Side-chain substitutions in a minibinder against CspD

The target is the cold shock-like protein CspD, with the sequence: MLSGKVKWFNNAKGYGFIVADGRDEDLFAHYSAIQMDGYKTLKAGQPVSFDILQGPKGLHAVNIRAATATTPSATTPTTQPERSPAEA

The starting minibinder has the sequence: PSILEIMKRLLRRVLRIFRENEDPKKARRKARKLFRKMLRYAEKAAKLSRKERDDIMGDLIEILYKEASEKAWKSLRKLMRRMAKIMGLYAPSQ

Folding the sequences together gives this model.
């Protein structure tokens, strides 16, 4: 699980880009990858938690949810960058 | 024709060039005028409402996601990012 910020997101179409903290590369984000609890909207600049999944077009952000305000890394998963077993 | 429809047309023409040219460097070279035109339309779109600018970028990203090959996606992602920055949609570094 990684933390980062929304660079841009279109809520009507459900597409956008997220950047992970400490990285410079934008990750594609799709509406279906947002956790289904309640209203699913994202705003530019919003902090989020997510996993990375390697897809046919490269790395995507999946299992996207609002970040907690206080704990950017209380637990470090630290295994592999392609690890995303619980993203669904 | 709307700015949205023009930019969608331009993007699809760029995607056709990438399909017809296996070398992404050659495809980018052939599409260079189209890239500049899309950037000019992004500048025009920057004067539109936030909703209209969001709709334009959303539709373009949808086309790119659904229709682009992997090599086209990698090459055009930066163009989309530049257009979003021109339109004032991309969050600044924080």
């Amino acid at each position: 699980m990684l933390s980062g910020k929304v660079k841009w997101f279109n809520n009507a179409k459900g597409y956008g880009f997220i950047v992970a903290d400490g990285r410079d590369e934008d990750l594609f984000a799709h509406y279906s990858a947002i956790q289904m609890d309640g209203y699913k909207t994202l705003k530019a600049g919003q902090p989020v938690s997510f996993d990375i999944l390697q897809g046919p077009k490269g790395l995507h952000a999946v299992n996207i949810r609002a970040a907690t305000a206080t704990t950017p890394s209380a637990t470090t998963p630290t295994t592999q960058p392609e690890r995303s077993p619980a993203e669904a | 024709p709307s700015i949205l429809e023009i930019m969608k047309r331009l993007l699809r023409r760029v995607l056709r060039i990438f399909r017809e040219n296996e070398d992404p460097k050659k495809a980018r070279r052939k599409a260079r005028k189209l890239f500049r035109k899309m950037l000019r339309y992004a500048e025009k779109a920057a004067k539109l409402s936030r909703k209209e600018r969001d709709d334009i970028m959303g539709d373009l990203i949808e086309i790119l996601y659904k229709e682009a090959s992997e090599k086209a996606w990698k090459s055009l992602r930066k163009l989309m990012r530049r257009m979003a920055k021109i339109m004032g949609l991309y969050a600044p570094s924080q």

Nothing here was measured in a lab: the structures and the effects of the substitutions are all computed predictions.

The first candidate changes Ile61 to Leu, Glu62 to Val and Tyr65 to Leu in the binder's third helix, and is predicted to be deleterious. Together, the original residues cover the target's aromatic Trp8, Tyr15, Phe17 and Phe28, and Glu62 forms a salt bridge with target Lys13. The candidate cannot be placed reliably on CspD. Losing a ring and a charge pair may be responsible, but no single substitution can be blamed. The starting sequence remains the working design.

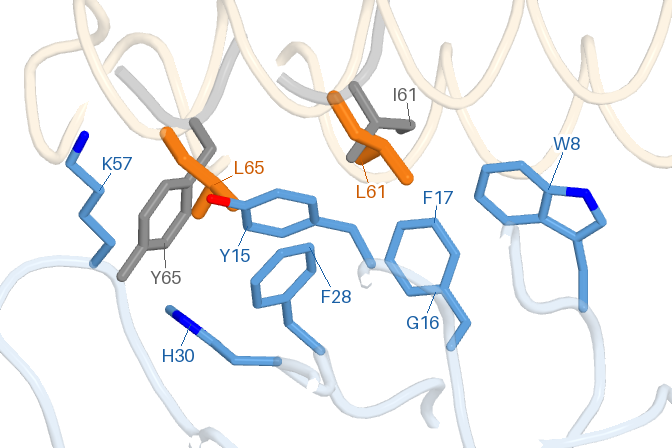
Binder Ile61 to Leu and Tyr65 to Leu near target Trp8, Tyr15, Phe17 and Phe28, with old side chains gray, new ones orange and target residues blue. These views use one predicted model apiece and draw its polar contacts as dashes; the text goes by what most predictions agree on, which may be fewer bonds.

Changing binder Arg81 to Trp and Ala91 to Ile is also predicted to be deleterious, and the pair is dropped. Arg81, in the fourth helix, makes a salt bridge with target Asp26, while Ala91, in the tail, hydrogen bonds to the backbone of target Lys7. The new contacts are uncertain, although a neutral tryptophan cannot replace the arginine's charge.

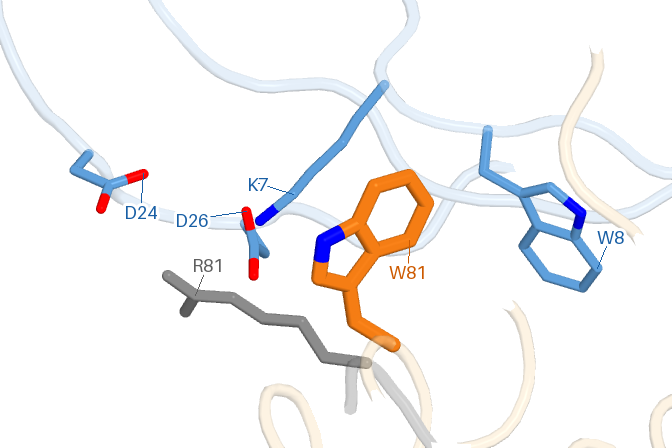
Binder Arg81 to Trp, with target Lys7, Trp8, Asp24 and Asp26.

Next, binder Gly58 to Trp has a deleterious predicted effect and is set aside. This third-helix glycine only grazes target Trp8, Asn10, Lys13 and Tyr15. Such a spot can look like a cavity to fill, but the tryptophan candidate finds no dependable binding position. The helix probably passes too close to the target to admit a large ring.

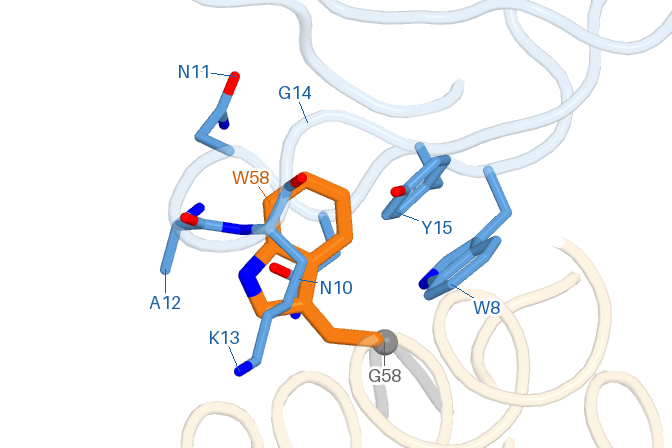
Binder Gly58 to Trp, laid onto the working design's pose near target Trp8, Asn10, Lys13 and Tyr15.

In the binder's fourth helix, Ala84 to Leu is predicted to be beneficial. Alanine makes no consistent contact, whereas leucine reaches target Trp8 and Phe17. Exposed aromatic rings suit a nonpolar partner, so the gain plausibly comes from burying more of their surface. Among other changes, binder Arg77 gains a salt bridge with target Asp26, and binder Trp73 loses a hydrogen bond to the backbone of target Lys57. Leu84 enters the working design.

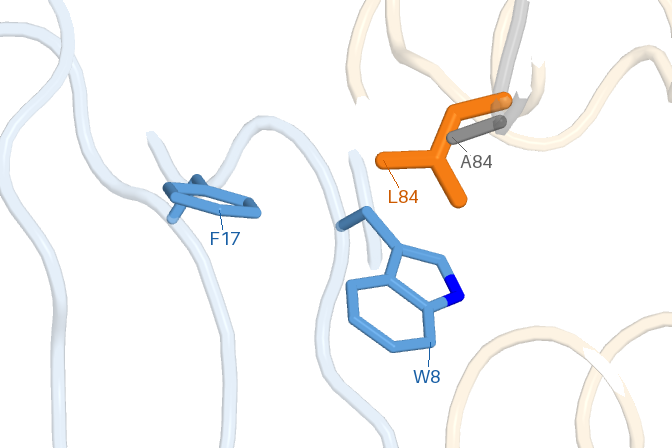
Binder Ala84 to Leu beside target Trp8 and Phe17.

For binder Ala68 to Trp, the prediction is strongly deleterious, so alanine stays. It sits in the loop between the third and fourth helices, where its backbone hydrogen bonds to target Lys57. With tryptophan, no trustworthy arrangement of the complex emerges. Even when a contact uses the backbone, the side chain may matter by affecting the loop's shape.

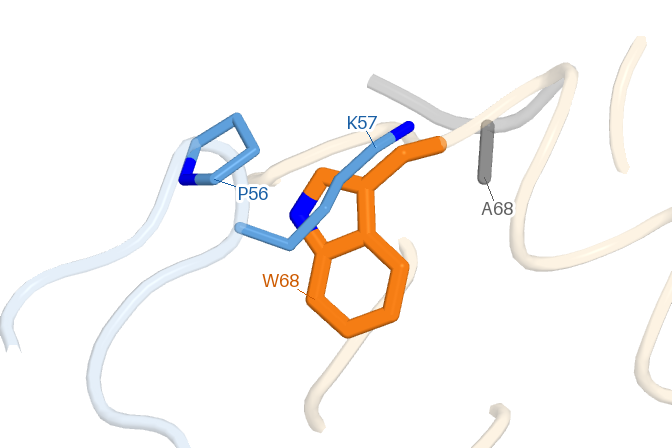
Binder Ala68 to Trp, overlaid on the working design's pose beside target Pro56 and Lys57.

Another candidate pairs binder Ala68 to Gln with Gln94 to Tyr, and is predicted to be strongly deleterious as well. Gln94, at the end of the chain, has no regular target partner, and the candidate's placement is unresolved. Suspicion falls on the loop beside target Lys57, but the two effects cannot be separated. Neither substitution is kept.

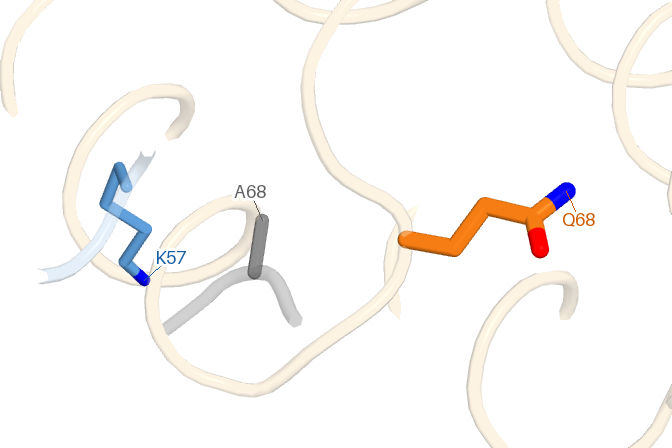
Binder Ala68 to Gln, laid onto the working design's pose next to target Lys57.

Taking binder Leu84 to Gly is predicted to be deleterious. Packing against target Trp8 and Phe17 disappears, as do a salt bridge from binder Arg77 and a hydrogen bond from binder Tyr90, both to target Asp26. Glycine may also loosen the helix, but since alanine too falls short of leucine, reaching the rings is the likelier common explanation. Leu84 is retained.

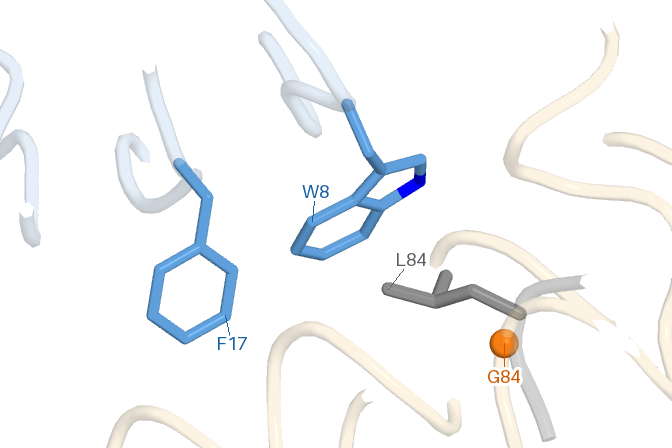
Binder Leu84 to Gly, with target Trp8 and Phe17.

Together, binder Ile61 to Val and Ser75 to Asp are predicted to be beneficial, and both are carried forward. The smaller valine stays against target Trp8 and Tyr15 but gives up Phe17 and Phe28 in this model. Position 75, in the fourth helix, has no lasting contact before or after. Elsewhere, binder Asp54, Glu70 and Trp73 gain interactions with target Asn10, Pro56 and Lys57, respectively. The helices may settle a little differently, though neither substitution can be credited alone.

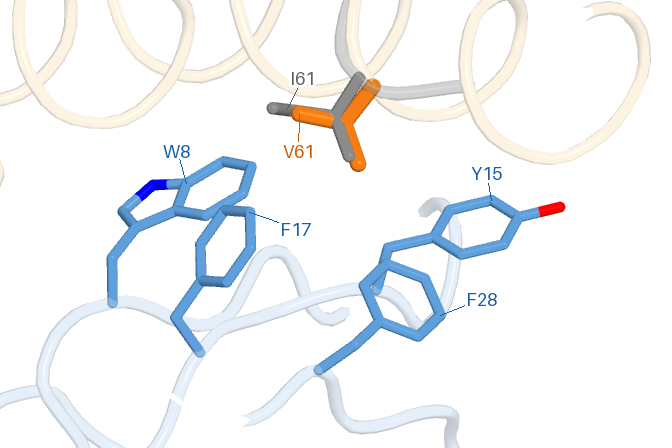
Binder Ile61 to Val among target Trp8, Tyr15, Phe17 and Phe28.

The next candidate combines binder Glu70 to Pro, Arg77 to Met and Ala91 to Trp, with a beneficial predicted effect. Pro70 only brushes target Pro56 and Lys57, but lies at the start of the fourth helix, where proline is often comfortable. Met77 trades salt bridges with target Glu25 and Asp26 for packing across Phe17, Asp26 and Phe28. Trp91 keeps the backbone bonds to target Lys7 and extends its packing from Lys7 and Ala44 to Lys5 and Gly45. All three join the working design, their separate contributions unresolved by this comparison.

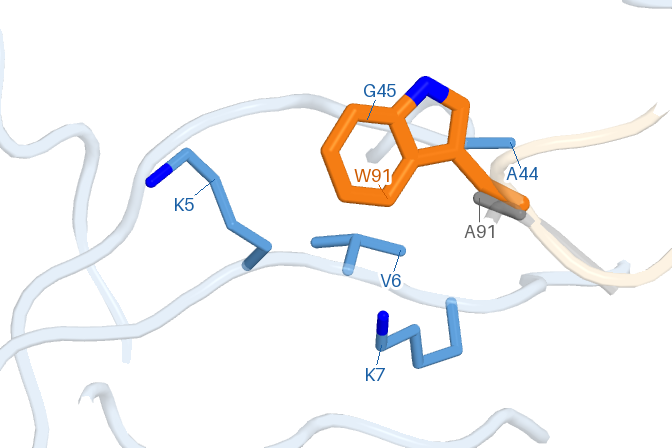
Binder Ala91 to Trp near target Lys5, Val6, Lys7, Ala44 and Gly45.

Returning binder Trp91 to Ala on its own is predicted to be strongly deleterious. Position 91 lets go of the target and the binder shifts, with its Asp54 and Met57 losing their contacts with target Trp8. New contacts, including a salt bridge from binder Asp55 to target Lys13, do not compensate. The tryptophan appears to help anchor this design, and it stays.

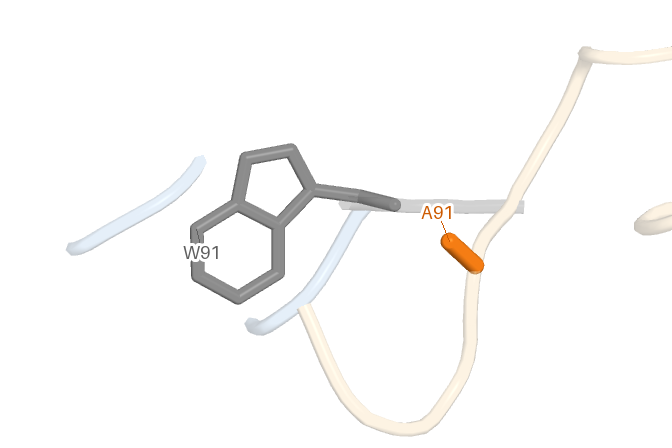
Binder Trp91 to Ala, with the old binder laid onto the new pose and no target residue near enough to draw.

In the binder's tail, Tyr90 to Glu is predicted to be deleterious. Tyrosine rests against target Lys7 and Asp26 and hydrogen bonds to the latter. Glutamate still touches the lysine but brings a negative charge close to the aspartate. Repulsion and the lost hydrogen bond probably outweigh any attraction to the lysine, so the working design keeps Tyr90.

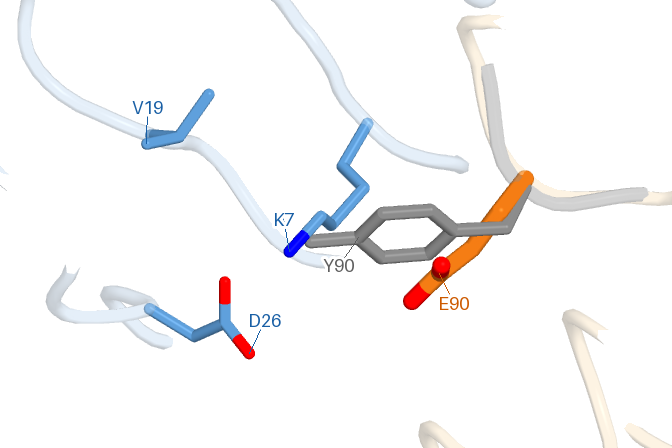
Binder Tyr90 to Glu, with target Lys7, Val19 and Asp26.

A candidate carrying binder Met57 to Leu, Gly58 to Tyr and Met80 to Trp receives a strongly deleterious prediction and is discarded. Met57 ordinarily lies against target Trp8, and Met80 against target Phe17. The altered complex is too uncertain to interpret. Crowding at position 58 would fit the earlier result with tryptophan, but either methionine replacement could contribute.

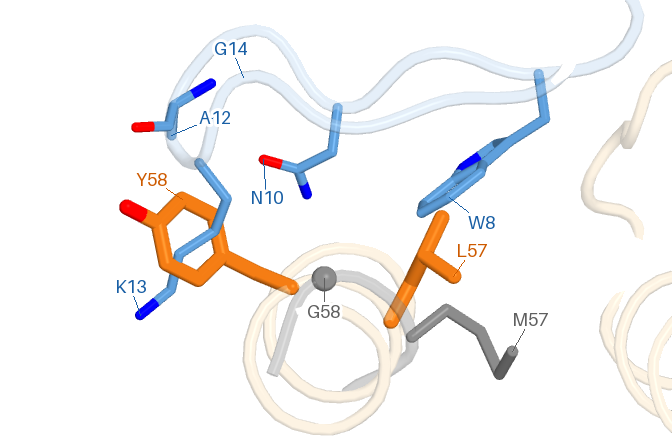
Binder Gly58 to Tyr and Met57 to Leu, overlaid on the working design's pose near target Trp8, Asn10 and Lys13.

Changing binder Met57 to Asp, Glu67 to Arg and Met77 to Glu is likewise predicted to be strongly deleterious. The methionines cover target Trp8, Phe17 and Phe28, whereas Glu67 scarcely reaches target Lys57. No reliable binding geometry is found. Charged carboxylates are costly to bury against aromatic rings, and Glu77 might also repel target Asp26. None of the three is adopted.

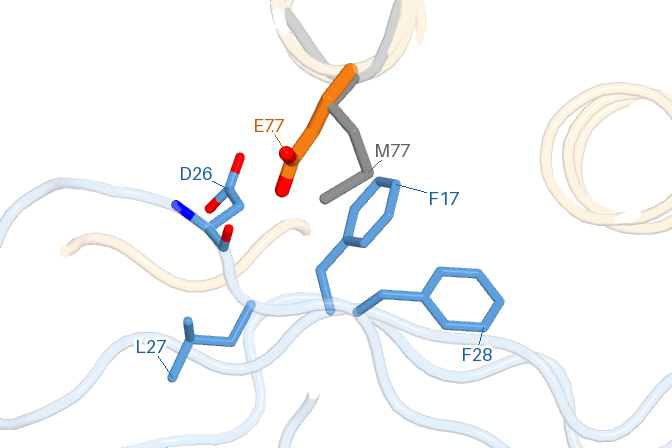
Binder Met77 to Glu, laid onto the working design's pose beside target Phe17, Asp26, Leu27 and Phe28.

By itself, binder Glu62 to Ile is predicted to be neutral. The salt bridge with target Lys13 is lost, but isoleucine packs against that lysine and target Tyr15, and binder Val61 gains contact with target Phe17. Nonpolar packing seems to offset the missing charge pair. With no clear advantage to the change, Glu62 remains.

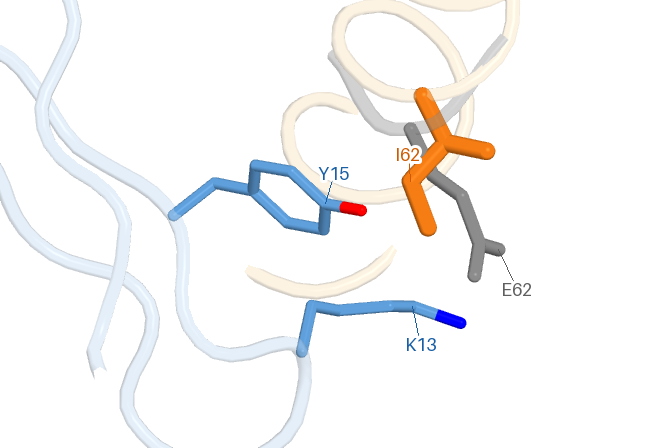
Binder Glu62 to Ile beside target Lys13 and Tyr15.

Binder Ala68 to Trp, now made in the current working design, is again predicted to be strongly deleterious and is rejected. This time the contacts can be read: the ring lies against target Pro56 and Lys57, but the backbone hydrogen bond to Lys57 is gone, and binder Met77 leaves target Phe28. Added packing, here and elsewhere, apparently cannot repay the disturbance around this loop.

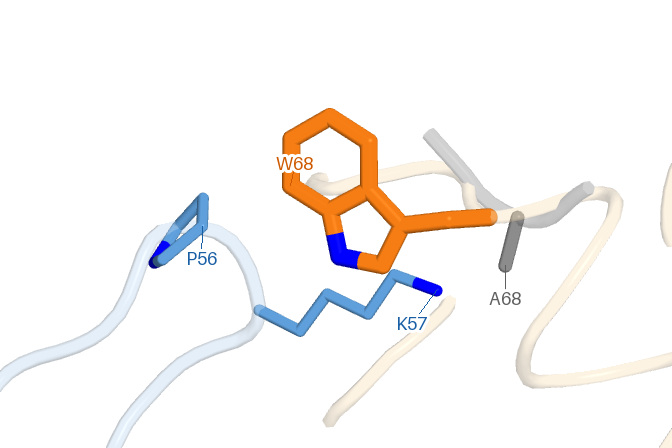
Binder Ala68 to Trp, with target Pro56 and Lys57.

With binder Trp91 to Ile, the predicted effect is deleterious. Isoleucine preserves the backbone pairing with target Lys7 and still touches Lys7, Ala44 and Gly45, but it loses target Lys5 and a second hydrogen bond to Lys7. Being hydrophobic therefore seems insufficient, perhaps because a broad, flat ring better covers the lysines' carbon chains. Trp91 is kept.

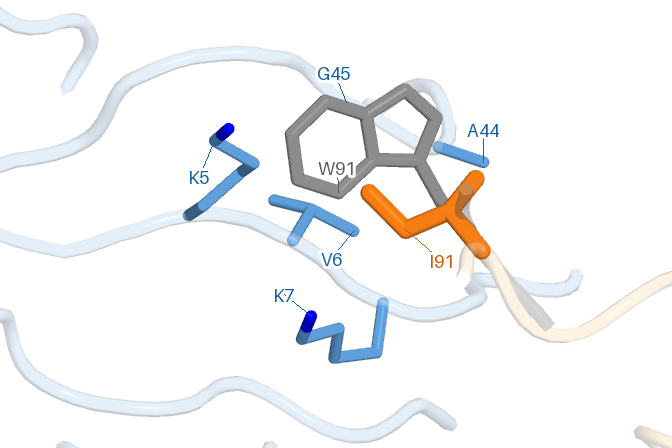
Binder Trp91 to Ile near target Lys5, Val6, Lys7, Ala44 and Gly45.

Arg50 to Tyr, in the binder's third helix, is predicted to be beneficial and becomes part of the working design. Neither residue makes a persistent contact with the target, and no interactions are gained or lost elsewhere. The contacts do not explain this improvement.

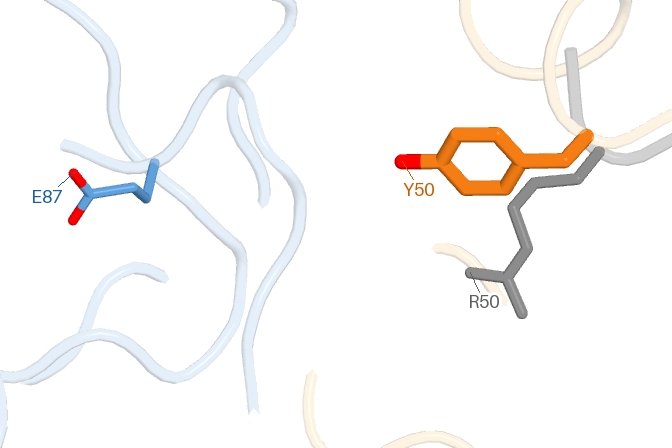
Binder Arg50 to Tyr, with target Glu87.

In the design carrying Tyr50, binder Trp91 to Ala is predicted to be deleterious, though less severely than before. Alanine now holds the backbone bonds to target Lys7 and packs against Lys7 and Ala44, and binder Pro92 adds a backbone hydrogen bond to that lysine. Contact with target Lys5 and Gly45 is still lost, again suggesting that the ring's reach matters. Tryptophan is retained.

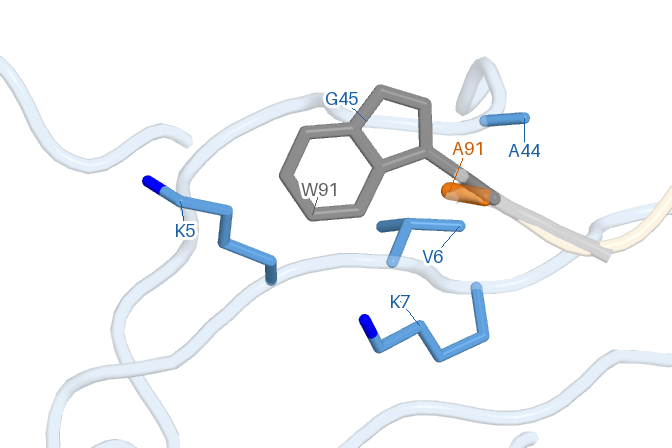
Binder Trp91 to Ala beside target Lys5, Val6, Lys7, Ala44 and Gly45.

The best design overall carries Arg50 to Tyr, Ile61 to Val, Glu70 to Pro, Ser75 to Asp, Arg77 to Met, Ala84 to Leu and Ala91 to Trp. Relative to the start, the combination is predicted to be strongly beneficial, and its interface is modelled with confidence.

Its sequence is: PSILEIMKRLLRRVLRIFRENEDPKKARRKARKLFRKMLRYAEKAAKLSYKERDDIMGDLVEILYKEASPKAWKDLMKLMRRMLKIMGLYWPSQ

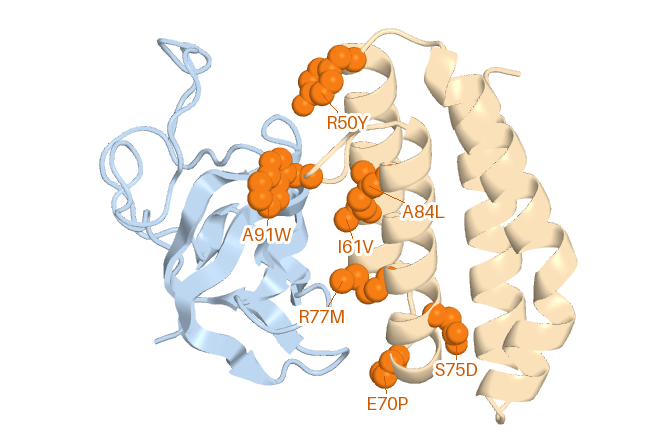
The whole final complex, with the target pale blue, the binder pale orange and the side chains that differ from the start as orange spheres.

Against CspD, the predictions favor a binder that covers target Trp8, Tyr15, Phe17 and Phe28 with nonpolar side chains. Binder Met57, Val61, Met77, Met80 and Leu84 provide medium-sized ones, flanked by the rings of Tyr65 and Trp73. The clearest individual preferences at the interface are for leucine at 84, tyrosine at 90 beside target Asp26, and tryptophan at 91, which spans target Lys5, Lys7, Ala44 and Gly45 while its backbone pairs with Lys7. Tyrosine at binder position 50 is also favored, for no evident reason.

Around this core, the modelled partners are polar: binder Asp54 hydrogen bonds to target Trp8 and Asn10, binder Arg81 pairs with target Asp24 and Asp26, and binder Asp59 and Glu62 pair with target Lys13, although isoleucine serves about as well at 62. The predictions argue against bulky rings at binder positions 58 and 68, smaller side chains at 84 and 91, and a negative charge at 90. Less certainly, they also disfavor acidic residues facing the target's aromatic patch.